Edits to an antibody Fv directed at a YchJ-like NTF2-like domain

The starting design is an antibody Fv lying across the β-strands of a YchJ-like middle NTF2-like domain-containing protein from Kiritimatiellota. All structures and outcomes here are computational predictions, untested by experiment.

Target: MKFDKCPCGSGIDFEACCGGIVAGRREALTAEALMRSRYTAYILKKVDYLVETTHPDERSDDLAGSIRKWMRQVEWLKLHVVATEGGSDLDEFGQVEFIAEYIANSGPGRHHECSVFEKVDGKWCYVGEECE

Starting design: VH: EVQLVESGGGLVQPGKSLKLSCEASGFKFSRSGMHWVRQAPGRGLESVAYISYDGSTTKYADAVKGRFTVSRDNAKNLLFLQMNILKSEDTAMYYCARGKTILSYWGQGTMVTVSS VL: DIQMTQSPSSLPASLGDRVTINCQASQDIGKYLNWYQQKPGKAPKLLIYYTEFLQDGVPSRFSGSGSGRDSSFTISSLESEDIGSYYCQQFYSYPHTFGPGTKLEIK

Predicted starting complex, target first:
């Protein structure tokens, strides 16, 4: 699948936004940039990227399998980033609140999440969501 | 299930202080921003205070700035509102609510009446 | 502070009616707006967030739309359990101000 504008909805060209980050050519400098890159990675089916950007303490043995299962169940349509708390390039912790619209076998839906991020060895990693 | 239970309301005289508590359960409290919102009898809703998930950011409505202090104890799942120099216009039902921008869950409130 | 207004302030309606409540902001707030219902004697309840998305557990007869300064909330077919007050709230900037409310009554 080829993109002109990034599927994360930033309005920035794909390669200058998430494309370069998912490919490993650039680092995500903020929690929001990491969150957007992970959203794009779900669309691109980049399972290894999603595992590598998950906080080491949150990587279950079954993480890759769970990610592949979810990728088969939903088609992501649109991302709305609605707020952040912390997560700047100088911060060690951050949160990103977003709404992602999707289509599943059961029909259209949306996923609302406040995702938690933390730096590990200077790199942003996904920790989990606000609700358990 | 998510639950928020406010306490500490009551009848107080103008110029006095009162501390409200909100006990949270059913979610990771230390990952959630929290609001205090109030409603004077027969009136609409008014934002009072916000505190970020780690307590590093607090925000206040102008009407309470300098008099009210929001705080949290993440180890005990408690949100607080210290209300100093109370005025009759502070009379209201006080609710705690979970979220930064989208207040998905609300407590049932605790009533504060400021009267001489 | 961003000022919010609502119209109408009071809305008598019959069961089965289509009901629309309007909300206006003093500046452009994009889609950064929520709708809450407050039944008599109860805490507020989130119905719609980010202008148009239904909170989990909210019946599909509720909907929202709008952008910028103007937003609306609609009940497609009024039911008796919908009695109460309805508030919009902007979350574009703190304080996250609420509209003054619309009291919905069954006539």

Numbering runs sequentially along each chain, not by an antibody scheme. The heavy chain faces an acidic stretch of the target, with CDR-H1 at Glu130 and Glu132, CDR-H2 at Glu85 and Gln95, and CDR-H3 at Glu85 and Glu97. Light-chain CDR-L2 covers the target's His80, Val82, Ile99 and Arg110. This design is the first baseline, meaning the best so far, which each round edits and is compared with.

Round 1 changes heavy-chain Tyr53 to Asp and light-chain Phe53 to Ile, and is predicted to diminish binding greatly. No reliable pose emerges. The tyrosine, in CDR-H2, rests against target Glu85 and Gln95, where aspartate may be repelled. The phenylalanine, in CDR-L2, spans target His80, Ile99, Glu101 and Arg110, probably more than isoleucine can cover.

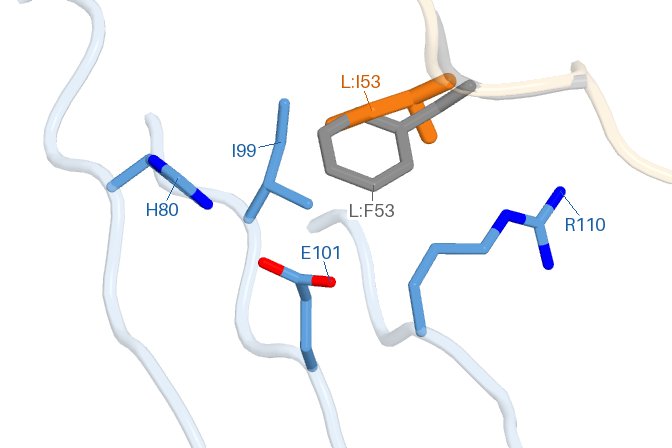
Light-chain Phe53 to Ile, overlaid on the earlier pose near target His80, Ile99, Glu101 and Arg110, with the old side chain gray, the new one orange and target residues blue. Throughout, dashed lines are the polar contacts of just the one model drawn; a bond that most other predictions lack is treated as absent in the text.

In round 2, heavy-chain Tyr50 to Phe, heavy-chain Tyr53 to His and light-chain Tyr50 to Phe together are predicted to diminish binding sharply. The pose is again uncertain. Heavy-chain Tyr50, in CDR-H2, hydrogen-bonds to target Glu85, which a phenylalanine side chain cannot do. Light-chain Tyr50 lies over target His80, Val82 and Ile99. The edits' separate effects are unknown.

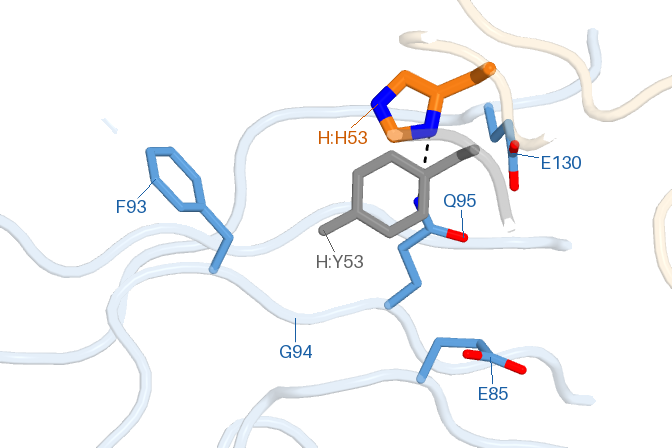
Heavy-chain Tyr53 to His, with target Glu85, Phe93, Gly94, Gln95 and Glu130.

Round 3 pairs heavy-chain Ser30 to Tyr with heavy-chain Tyr53 to His, which is predicted to diminish binding plainly. Position 30, in CDR-H1, makes no lasting target contact either way. His53 keeps target Gln95 but loses Glu85, suggesting that the smaller, more polar ring fits less well.

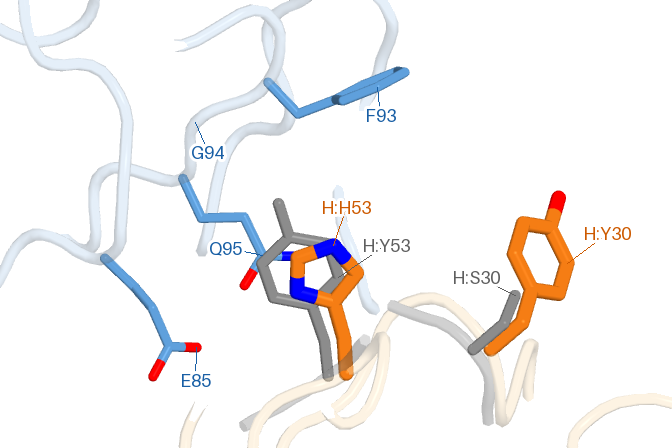
Heavy-chain Tyr53 to His and Ser30 to Tyr, with target Glu85, Phe93, Gly94 and Gln95.

Heavy-chain Tyr53 to Asp and light-chain Tyr32 to Met, in round 4, are predicted to diminish binding severely. The complex has no dependable pose. Tyr32, in CDR-L1, only grazes target Val81, so suspicion falls on the aspartate shared with round 1.

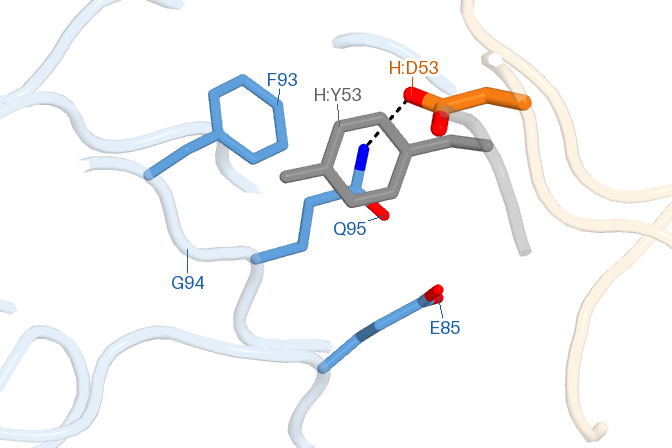
Heavy-chain Tyr53 to Asp, with target Glu85, Phe93, Gly94 and Gln95.

Round 5 changes heavy-chain Asp54 to Asn and Lys100 to Leu, and is predicted to boost binding greatly. In CDR-H3, Leu100 gives up the lysine's salt bridge to target Glu85 but extends its contacts from Ala83 and Glu85 to Glu97 and Cys114. A nonpolar side chain may sit better against these strands. Asn54 merely brushes target Phe93, but removes a negative charge facing an acidic surface. Heavy-chain Thr57 now hydrogen-bonds to target Glu85, and heavy-chain Arg98 forms a salt bridge with target Glu130. Both edits enter the baseline.

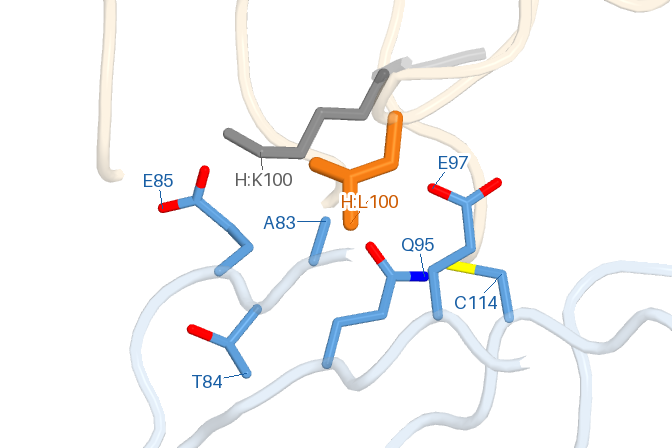
Heavy-chain Lys100 to Leu, with target Ala83, Thr84, Glu85, Gln95, Glu97 and Cys114.

With heavy-chain Arg98 to Asn and Ile102 to Lys, both in CDR-H3, round 6 is predicted to diminish binding substantially. Asn98 loses the salt bridge to target Glu130. Lys102 stays against target His112 and gains a bridge to Glu132, but leaves Glu97. Heavy-chain Arg31 also loses its hydrogen bonds to target Gln95 and Glu129, so the new charge pairing apparently cannot offset the wider disruption.

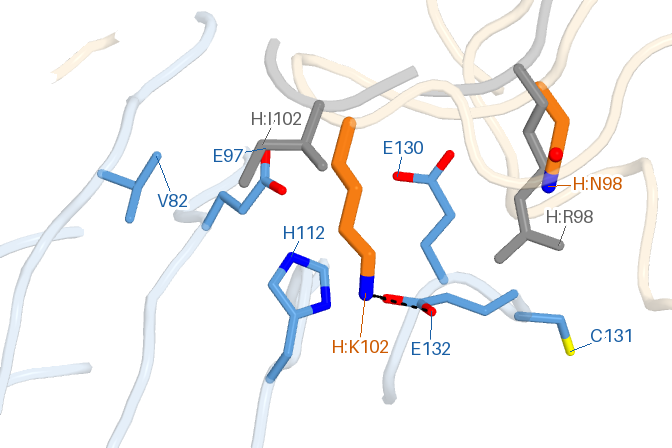
Heavy-chain Ile102 to Lys and Arg98 to Asn, with target Glu97, His112, Glu130 and Glu132.

Round 7 combines heavy-chain Ser52 to Gly, Leu100 to Ile and Thr101 to Asn, and is predicted to diminish binding greatly. Gly52 hardly reaches target Glu85, which the serine touches. Ile100 shifts from target Ala83 and Glu85 toward Gln95, and Asn101 keeps a hydrogen bond to target Glu97 but loses the one from its backbone. Side-chain shape may matter here as much as polarity.

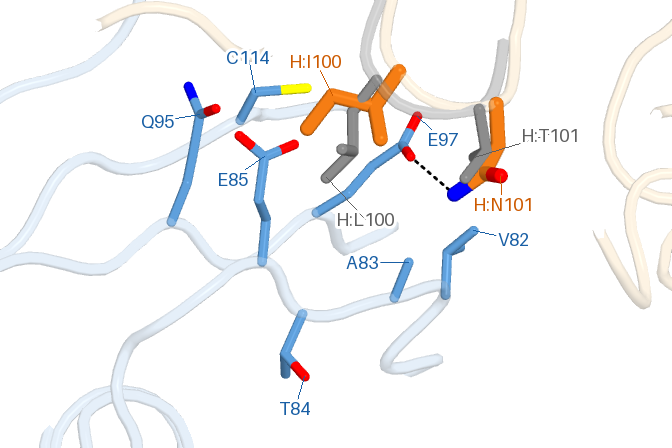
Heavy-chain Leu100 to Ile and Thr101 to Asn, with target Ala83, Glu85, Gln95 and Glu97.

In round 8, heavy-chain Ile102 to Asn with light-chain Phe53 to Lys is predicted to diminish binding steeply. No trustworthy pose results. Both edits replace nonpolar groups, the isoleucine against target Glu97 and His112 and the phenylalanine over target Ile99. The lysine might also be repelled by target Arg110.

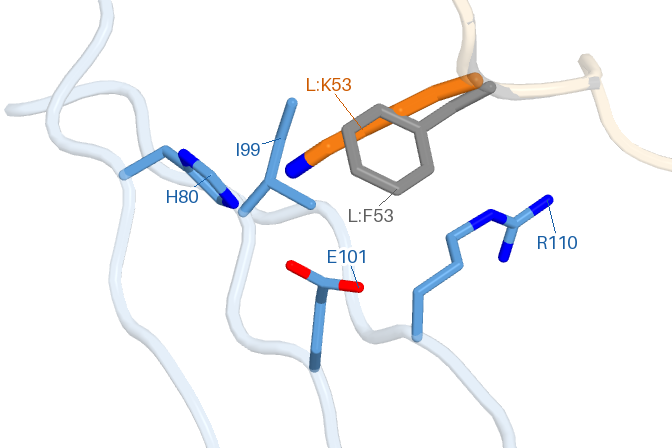
Light-chain Phe53 to Lys, overlaid on the earlier pose near target His80, Ile99, Glu101 and Arg110.

Round 9, heavy-chain Tyr50 to Thr and Arg98 to His, is predicted to diminish binding by a wide margin. Thr50 loses the hydrogen bond and contact with target Glu85, presumably being too short. His98, likely uncharged, only skims target Glu130 and Cys131. As in round 6, the Glu130 salt bridge and heavy-chain Arg31's hydrogen bonds disappear together.

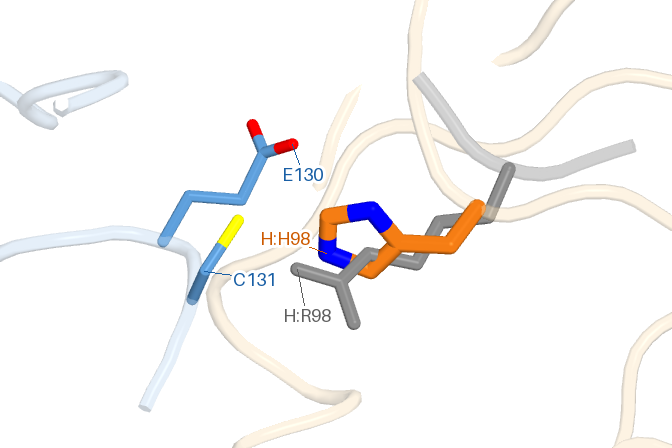
Heavy-chain Arg98 to His, with target Glu130 and Cys131.

Light-chain Tyr32 to His and His96 to Phe, in round 10, are predicted to boost binding plainly. Where the baseline's tyrosine leans on target Val82, His32 hydrogen-bonds to its backbone, a plausible fit for a polar ring beside a strand. Position 96, in CDR-L3, has no stable target contact before or after, so any contribution is unexplained. The pair is carried forward.

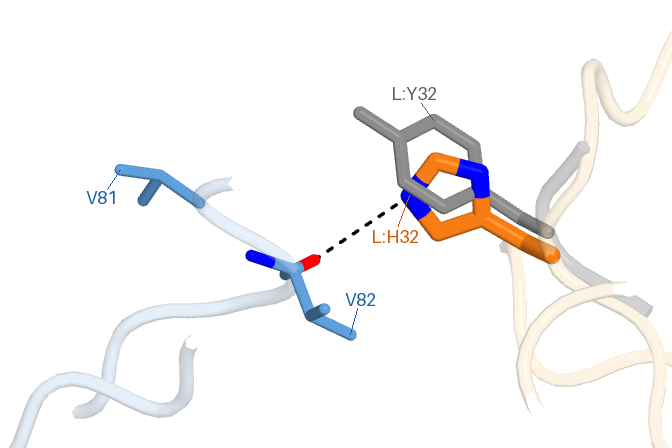
Light-chain Tyr32 to His, with target Val81 and Val82.

Round 11 changes heavy-chain Tyr53 to Arg and Leu100 back to Lys, and is predicted to diminish binding greatly. The pose becomes unreliable. In this baseline, Tyr53 hydrogen-bonds to the backbone of target Gly94 and covers Gln95 and Val116. Despite the nearby glutamates, flexible positive side chains seem poor substitutes for the ring and the leucine.

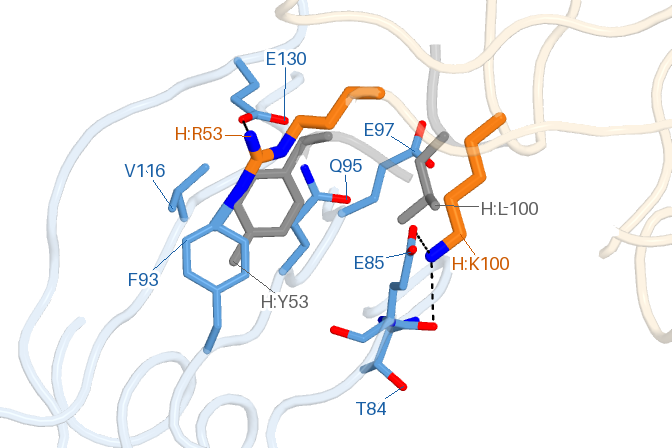
Heavy-chain Leu100 to Lys and Tyr53 to Arg, with target Glu85, Gln95, Glu97 and Val116.

In round 12, heavy-chain Arg31 to Asn and Thr101 to Arg are predicted to diminish binding sharply. Asn31, in CDR-H1, retains hydrogen bonds to target Gln95 and Glu129 but loses the arginine's salt bridge to Glu58. Arg101 reaches target Ala83 and keeps its backbone bond to Glu97, but not the threonine's side-chain bond. Heavy-chain Tyr50 also loses its bond to target Glu85. Any of these losses could contribute.

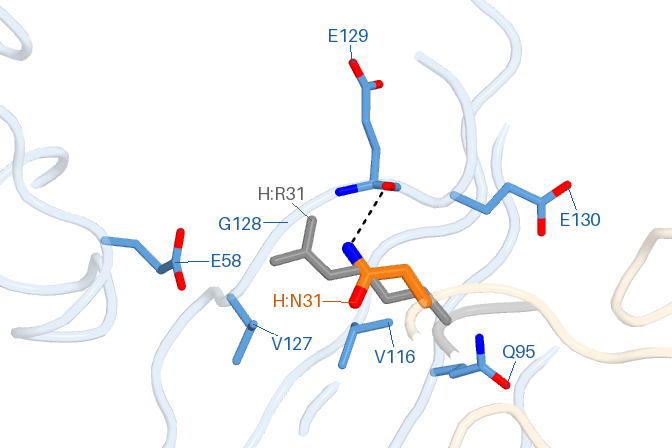
Heavy-chain Arg31 to Asn, with target Glu58, Gln95, Val116, Glu129 and Glu130.

Round 13 brings heavy-chain Lys28 to Val and light-chain Asp56 to Tyr, and is predicted to leave binding about unchanged. Val28, in CDR-H1, keeps the backbone-to-backbone bond with target Glu130 and still touches Glu132, so the lysine's charge appears unnecessary. Tyr56, in CDR-L2, gives up a salt bridge to target Arg110 at little apparent cost. Neither edit is kept.

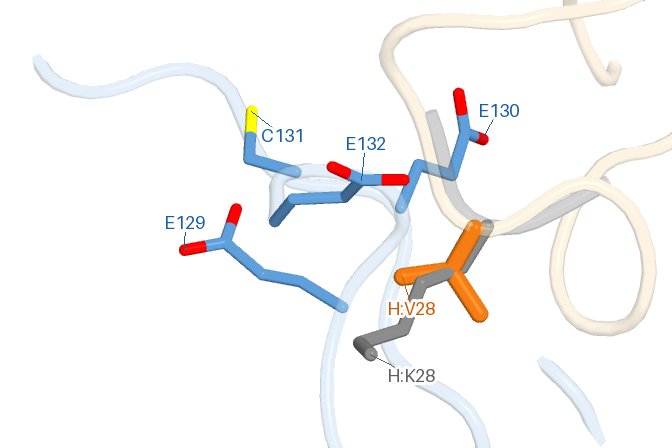
Heavy-chain Lys28 to Val, with target Glu129, Glu130, Cys131 and Glu132.

Heavy-chain Ser32 to Ala, heavy-chain Tyr53 to Phe and light-chain Phe91 to Thr make up round 14, which is predicted to boost binding plainly. Ala32, in CDR-H1, stays against target Glu130 without the serine's hydrogen bond. Phe53 trades the bond to target Gly94 for close contact and keeps Gln95 and Val116, suggesting that the ring matters more than the hydroxyl. Thr91, in CDR-L3, leaves target Val82, while light-chain His32 now rests against that residue instead of bonding to it. Heavy-chain Phe27 gains a backbone bond to target Glu132. The contacts do not clearly explain the gain. All three edits join the baseline.

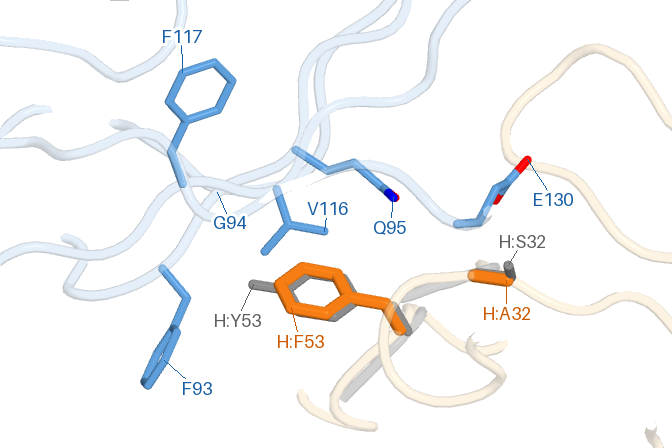
Heavy-chain Tyr53 to Phe and Ser32 to Ala, with target Gly94, Gln95, Val116 and Glu130.

In round 15, light-chain Tyr50 to Trp and Asp56 to Pro are predicted to have little effect on binding. Trp50 covers target His80, Val82 and Ile99 as the tyrosine does, so a larger ring seems tolerated. Pro56 loses the target Arg110 salt bridge, which again looks dispensable. The baseline stands.

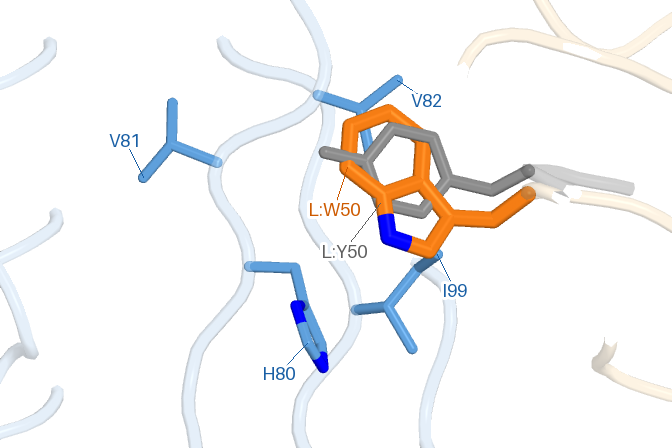
Light-chain Tyr50 to Trp, with target His80, Val81, Val82 and Ile99.

Round 16 changes heavy-chain Gly26 to Ile, heavy-chain Gly33 to Tyr and light-chain Asp56 to Trp, and is predicted to diminish binding greatly. Tyr33 adds contact with target Glu85 and Gln95, but Ile26 leaves target Glu132, and heavy-chain Phe27 and Lys28 lose their backbone bonds to the target's tail. Trp56 only grazes target Arg110. Since position 56 tolerates other edits, added bulk at the CDR-H1 glycines is the likelier cause.

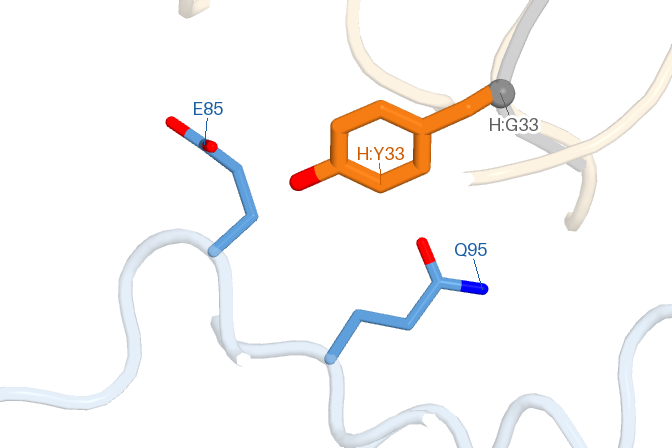
Heavy-chain Gly33 to Tyr, with target Glu85 and Gln95.

The best design is that of round 14, with a confidently modelled interface and binding predicted to be far stronger than at the start. It carries heavy-chain Ala32, Phe53, Asn54 and Leu100, and light-chain His32, Thr91 and Phe96.

Final design: VH: EVQLVESGGGLVQPGKSLKLSCEASGFKFSRAGMHWVRQAPGRGLESVAYISFNGSTTKYADAVKGRFTVSRDNAKNLLFLQMNILKSEDTAMYYCARGLTILSYWGQGTMVTVSS VL: DIQMTQSPSSLPASLGDRVTINCQASQDIGKHLNWYQQKPGKAPKLLIYYTEFLQDGVPSRFSGSGSGRDSSFTISSLESEDIGSYYCQQTYSYPFTFGPGTKLEIK

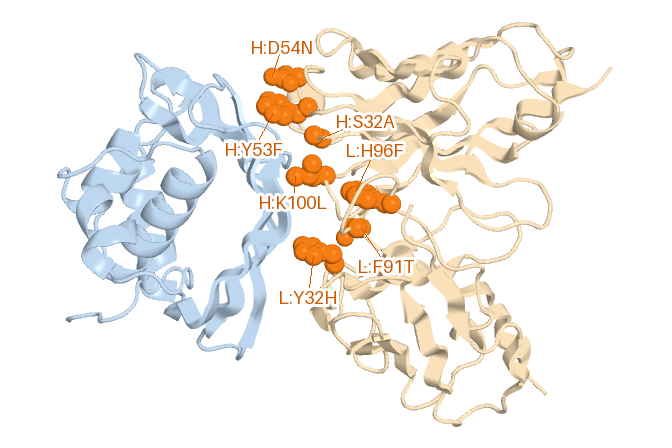
The final complex, with the target pale blue, the binder pale orange and side chains that differ from the start as orange spheres.

Although no edit is tested alone, the predictions favor nonpolar cover over the target's strands. In the heavy chain, this means Phe or Tyr at 53 over target Gln95 and Val116, Leu at 100 by Ala83 and Glu97, and Ile at 102 by His112. In the light chain, it means aromatic rings at 50 and 53 over target His80 and Ile99, with His32 beside Val82. They also favor well-placed heavy-chain partners for the target's glutamates: Arg31 for Glu58, Arg98 for Glu130, Tyr50 and Thr57 for Glu85, and Thr101 for Glu97. Heavy-chain 28 and light-chain 56 appear permissive. The predictions disfavor charges at heavy-chain 53, 100 and 102, shortening either arginine, and bulk at heavy-chain Gly26 and Gly33, in the loop that holds the target's tail.